# Design review: a minibinder against a Sporosarcina replication protein

Target sequence: MSILEKEPLQFDRALAAKIGFNESIVLQQLHALLLDSEDMEGQQWVCKSYNAWRVQFPFWSVDTIKRTIKKLEKAGYIHSKRVGQKEKWYSVNYETCTTEAITLLPVYSDEKN

Starting binder sequence: DRERIKARIIRELAEAYPFDARMQRLLEALREAEGEEMERVLERIFEAAVRYSDDEYALLNIFSLFRQ

Modelled complex:
Amino acid sequence: MSILEKEPLQFDRALAAKIGFNESIVLQQLHALLLDSEDMEGQQWVCKSYNAWRVQFPFWSVDTIKRTIKKLEKAGYIHSKRVGQKEKWYSVNYETCTTEAITLLPVYSDEKN
Amino acid sequence: DRERIKARIIRELAEAYPFDARMQRLLEALREAEGEEMERVLERIFEAAVRYSDDEYALLNIFSLFRQ
């Protein structure tokens, strides 16, 4: 059993250098989550609380997560909206990614059909 | 758990960049950092590794420590 049997992280060095290390991780994670969701209204959204982000990335504080998300929003790479008091929804702005020559990688690099 | 992750990151980076003075200074700072300071130092470490490293295995190993 190898480390690679877990979902391998696809690290895009150029992406991290362009938008920041934390920002590249969050953007790549959102992309992976959106690939697994379907939205019949033409745009996919994922719901993720700050606590859910911390479970995924236990090393980060809530403040680090907020700062990372804010930078991504300000740069136009993601959209967010709040539903209720605790739920925030996220989507990736693929148009901006294409304009800036950003190609997001799938979470699974090996497509097994 | 954060201390265990911190120790693994330090070991991986020290082995990957044994002669990089910038990395060694950052790792010393990481050993002493706590709380949010630890997160900020770690971000600086990754930014340095991203910009100046050719060792993708080390970056991949480090990257994997953030995901569950």

The target was a replication protein from an unclassified Sporosarcina, or possibly one domain of it. The site combined hydrophobic residues (L9, F11, F21, I25, F57, F59 and W60) with polar and charged ones such as R13, N22, E23, S61 and D63. The 68-residue binder met it mainly through helices 3 and 4, with helix 1 also reaching target F59.

All structures and binding effects here were predicted by a model, so experiments might show something different.

## F46G

Replacing F46 in binder helix 3 with glycine gave a mutant that came out ahead of the starting design in the prediction. The phenylalanine had rested against target F21, whereas glycine hardly reached it. Losing an aromatic contact did not itself explain a gain, but the ring may have crowded the helix as it settled on the target. F46G was carried forward.

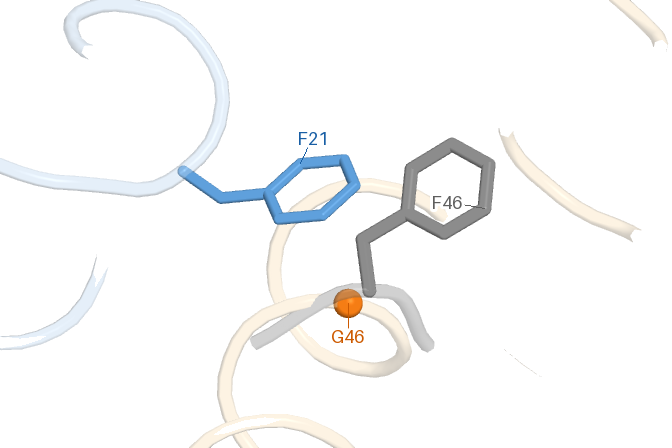
F46G beside target F21, with the old side chain in gray, the new residue in orange and the target in blue. Only one of the repeated predictions is pictured each time, with dashes for its possible hydrogen bonds; a bond that most other predictions lack is treated as absent in the text.

## L59F

The helix 4 substitution L59F was less likely to bind, by the model, than the best design so far. The leucine had lain against target F11 and R13, and with phenylalanine there the binder could not be placed reliably. A larger, rigid ring probably fitted this space less well than a branched aliphatic chain. The leucine stayed.

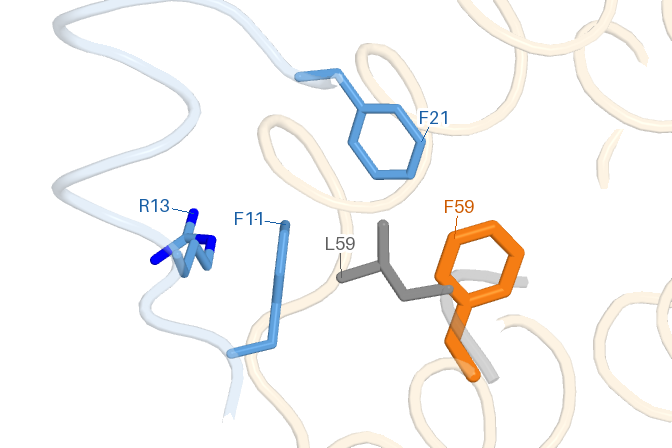
Binder substitution L59F with target F11, R13 and F21.

## R67F

With R67F, also in binder helix 4, the prediction was about level with the best design so far. The arginine had contacted target L9 and Q29 in the starting design but had no consistent partner once F46G was present. Phenylalanine settled against target I25 and Q29. That added contact brought no evident advantage, and the substitution was not kept.

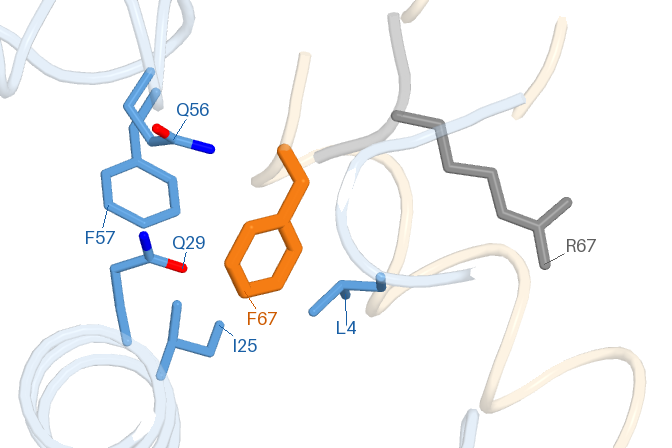
Binder substitution R67F near target L4, I25, Q29, Q56 and F57, with the old binder overlaid on the new pose.

## E43A

E43A, in binder helix 3, was expected to make a much weaker binder than the best design so far. The glutamate had leaned on target N22 while sitting near the like charge of target E23. Alanine removed that possible repulsion, yet the model found no dependable binding arrangement. The long polar side chain's contact with N22 may have been worth more than its charge cost, and E43 was retained.

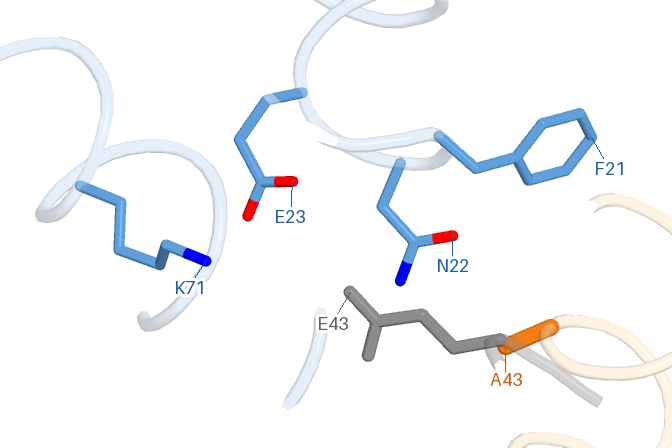
E43A shown with target F21, N22, E23 and K71.

## E36R

Reversing a helix 3 charge with E36R put the mutant behind the best design so far in the prediction. Binder E36 had been close to the acidic target D63, but it had also formed a salt bridge with target R67. The mutant's placement was uncertain. Arginine could have complemented D63, but probably at the price of turning an attraction to target R67 into a repulsion. It was not adopted.

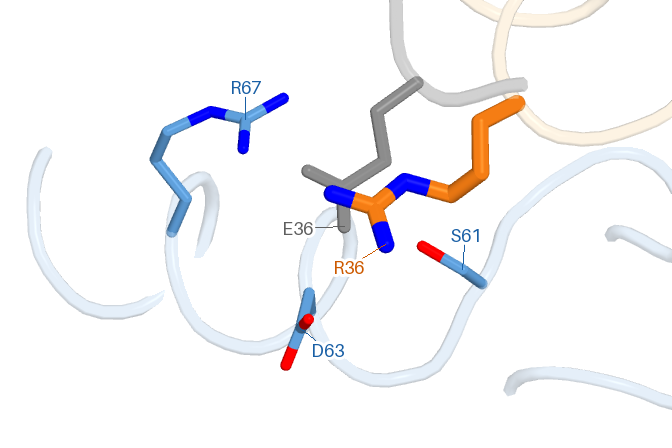
E36R shown with target S61, D63 and R67.

## L42R

By the model, the helix 3 mutant L42R was far less likely to bind than the best design so far. Leucine had made a hydrophobic contact with target F59, and arginine left no well-defined complex. Burying a charge against this aromatic surface would mean stripping water from it, a plausible reason for the loss. The binder kept L42.

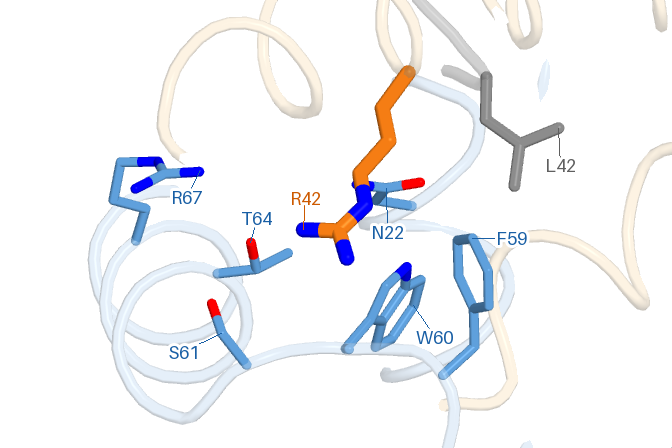
L42R overlaid on the earlier design's pose, among target N22, F59, W60, S61, T64 and R67.

## K6I

In binder helix 1, K6I came out far ahead of the best design so far in the prediction. Neither lysine nor isoleucine made a lasting contact with the target, but the interface shifted elsewhere. Binder E39 gained contact with target F59, and binder F66 formed a backbone-to-backbone hydrogen bond with that same residue. Meanwhile, binder E47 came near the like-charged target E23, and binder V50 lost contact with target F11 and A16.

The effect was presumably indirect. Isoleucine may have improved the packing between the binder's own helices and so changed how they met the target, although the contacts did not establish this. K6I+F46G became the best design so far.

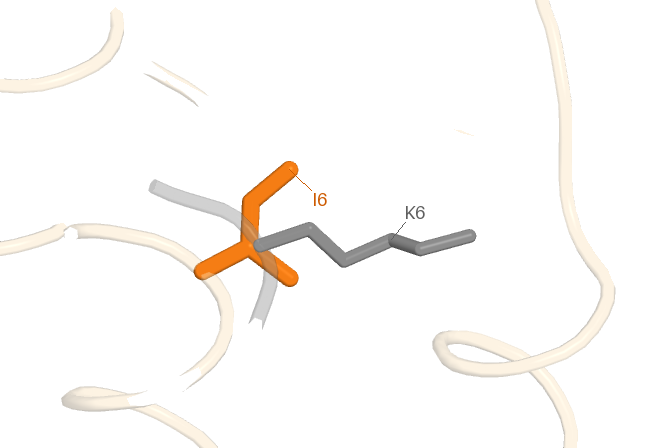
K6I with the old binder overlaid on the new pose and no target residue near enough to draw.

## E36R on K6I+F46G

Made again with K6I present, E36R fell far behind the best design so far in the prediction. In this background binder E36 hydrogen-bonded to target S61 and lay against both S61 and D63. With arginine, the model could not settle on a binding mode. A carboxylate can accept a hydrogen bond from serine, whereas the arginine side chain is a donor, which may have contributed to the mismatch. The substitution was again dropped.

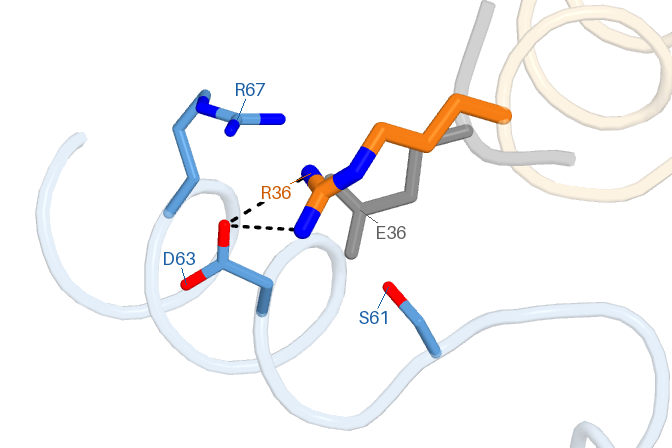
E36R in the K6I+F46G binder, beside target S61, D63 and R67.

## E43D

Shortening binder E43 to aspartate gave a mutant expected to bind much more weakly than the best design so far. The glutamate had still been touching target N22 near E23, and the mutant had no trustworthy position on the target. Aspartate preserved the charge while giving up a methylene group. Together with E43A, this suggested that reach mattered here and that negative charge alone was insufficient. Glutamate remained.

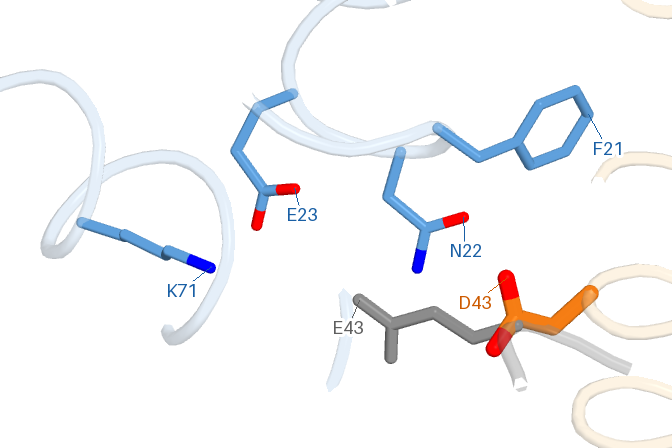
E43D shown with target F21, N22, E23 and K71.

## E56L

The E56L mutant, altered early in binder helix 4, was much less likely to bind than the best design so far, according to the model. The glutamate had only grazed target R13, yet leucine left the complex poorly defined. So slight a contact did not explain the result, though a longer-range attraction to R13 or a role in stabilizing the helix was possible. E56L was set aside.

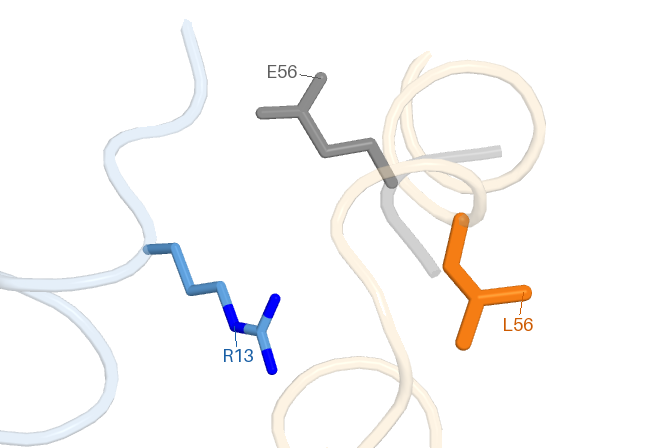
Binder substitution E56L near target R13.

## L59F on K6I+F46G

Repeated in the newer background, L59F came out far behind the best design so far in the prediction. Binder L59 now nestled among target F11, R13 and F21, and phenylalanine once more gave no reliable placement. Having aromatic neighbors did not make this a good place for another ring. Both results pointed to a space that suited leucine's size and shape, and leucine was kept.

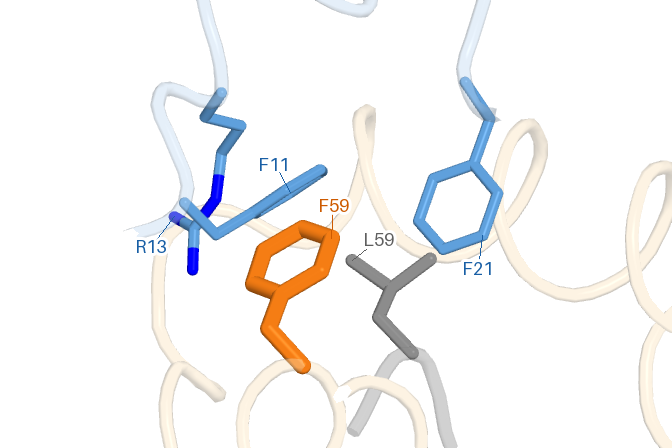
L59F in the K6I+F46G binder, with target F11, R13 and F21.

## R2E

A much weaker binder than the best design so far was expected from R2E, a charge reversal in helix 1. The arginine had lain against target F59, whereas the glutamate mutant could not be positioned with confidence. Arginine offers an aromatic ring a long chain and a flat, positive end, and the shorter, negative glutamate was probably a poor replacement for both. R2 stayed.

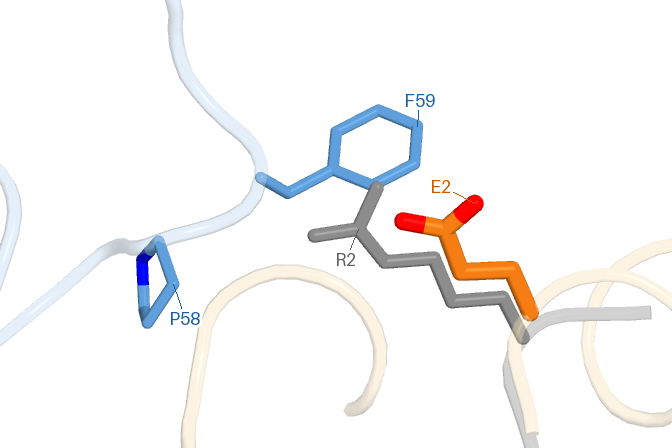
R2E overlaid on the earlier design's pose, next to target P58 and F59.

## E36L

Leucine at binder position 36 made binding far less likely, by the model, than for the best design so far. E36L removed the carboxylate that had hydrogen-bonded to target S61 beside D63, and no clear bound arrangement emerged. Since positive and neutral replacements had both lost ground, the glutamate's polar interactions appeared to outweigh any repulsion from D63. E36 was left in place.

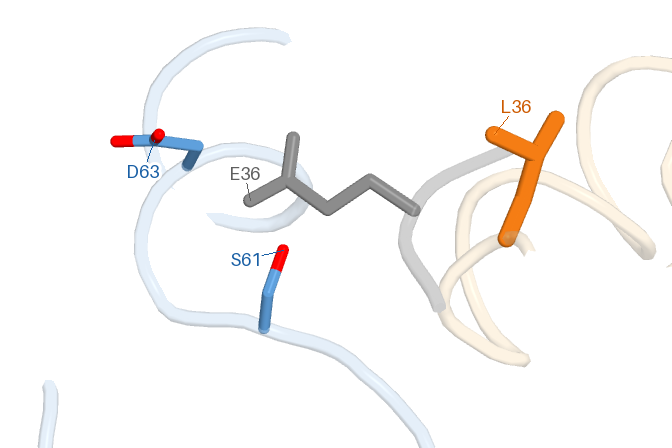
E36L overlaid on the earlier design's pose, next to target S61 and D63.

## L60F

The prediction placed L60F, in binder helix 4, behind the best design so far. Leucine had touched target L9, but phenylalanine held no consistent contact with the target. The larger side chain thus supplied less interface, perhaps because its ring could not turn toward L9 in the available room. It was not carried forward.

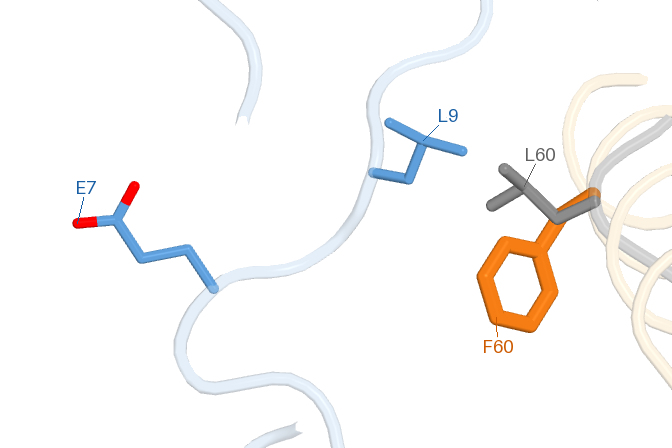
Binder substitution L60F with target E7 and L9.

## I62L

Exchanging isoleucine for its isomer in helix 4, I62L, produced what was expected to be a far weaker binder than the best design so far. Both side chains contacted target F21. Elsewhere, binder V50 regained target F11, binder E47 was no longer close to target E23, and the backbone hydrogen bond between binder F66 and target F59 disappeared. These shifts partly reversed those seen with K6I, suggesting that side-chain branching here influenced how the whole binder sat. I62 was retained.

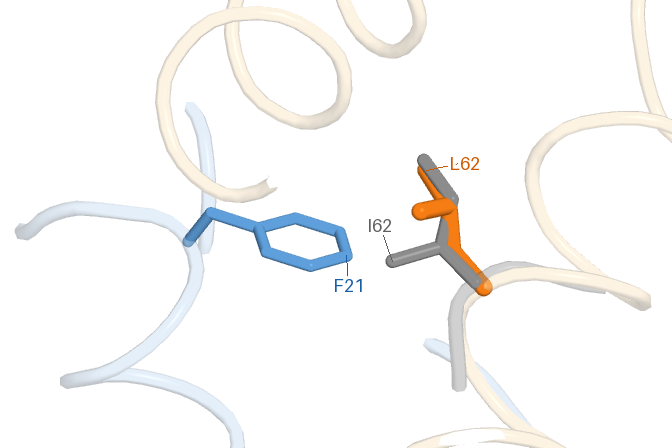
I62L shown with target F21.

## L42V

L42V, in binder helix 3, landed far behind the best design so far in the prediction. Valine still reached target F59, as leucine had. However, binder F66 lost its backbone hydrogen bond to F59 and took over the contact with target F57 from binder R67. Alongside L42R, this implied that the position needed leucine's length as well as its hydrophobicity, although valine's lower preference for helices could also have contributed. Leucine stayed.

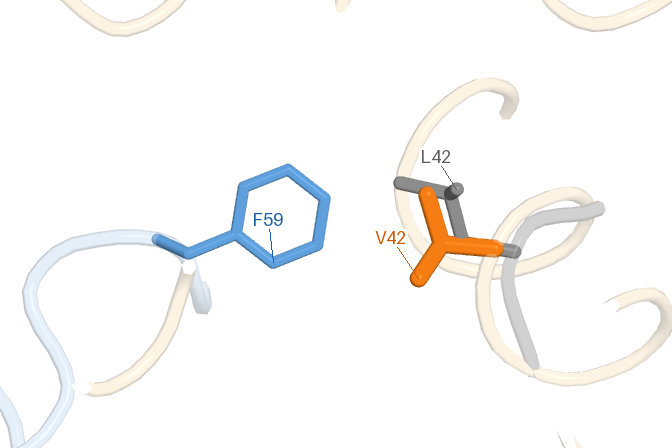
L42V shown with target F59.

## Q68Y

At the binder's C-terminus, Q68Y was much less likely to bind, by the model, than the best design so far. The glutamine had only brushed target P58 and F59, and with tyrosine the binder's position became uncertain. Those marginal contacts offered no clear explanation for so large a change. The substitution was discarded.

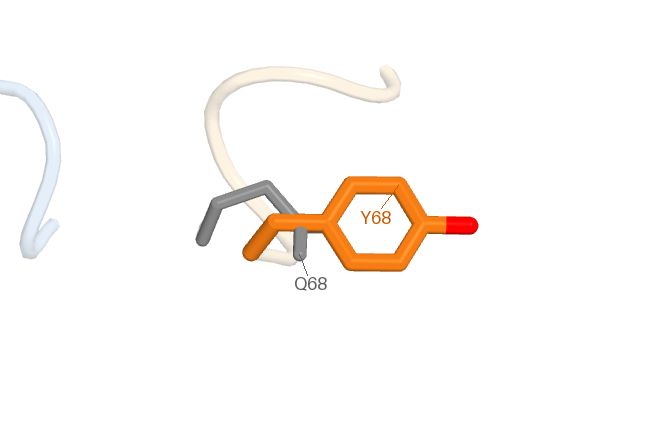
Q68Y, with no target residue close enough to be shown.

## The final design: K6I+F46G

The best design overall was K6I+F46G, which came out far ahead of the starting design in the prediction and had a confidently modelled interface.

Final binder sequence: DRERIIARIIRELAEAYPFDARMQRLLEALREAEGEEMERVLERIGEAAVRYSDDEYALLNIFSLFRQ

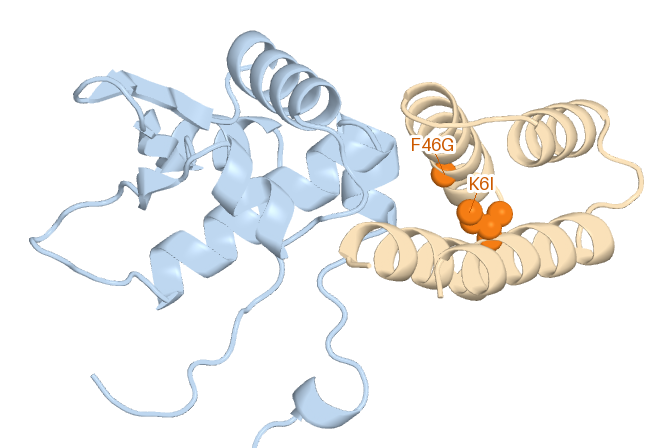
The whole final complex, with the target in pale blue, the binder in pale orange and the K6I and F46G positions as orange spheres.

## What this target wants from a binder

The predictions favored closely fitted hydrophobic contact around target F59, F21 and F11. Binder R2, M38, E39, L42, L65 and F66 surrounded target F59, while binder V50, L59, I62, F63 and F66 covered the patch formed by target F11, F21 and I25. The preferred side chains were arginine at binder position 2, leucine at 42, 59 and 60, and isoleucine at 62. Glycine was favored over phenylalanine at 46, and isoleucine over lysine at 6, away from the interface. The backbone hydrogen bond from binder F66 to target F59 appeared with K6I and vanished with I62L and L42V, making it a useful sign of the favored fit, though not a proven cause.

On the polar side, the model favored glutamate at binder positions 36 and 43, against target S61 and N22 respectively, and also at 56. Binder E39 hydrogen-bonded to target S61 and T64, binder E47 to the backbone of target F21, and the backbones of binder A49, V50 and Y52 to target R13, although no substitution tested these.

The changes to avoid, by the predictions, were aromatic rings at binder positions 59, 60 and 68, shorter side chains at 42 and 43, a positive charge at 42, charge reversal at 2 or 36, and leucine in place of E36 or E56. Neither a nearby like charge nor a sparse contact was enough to mark a residue as safe to replace.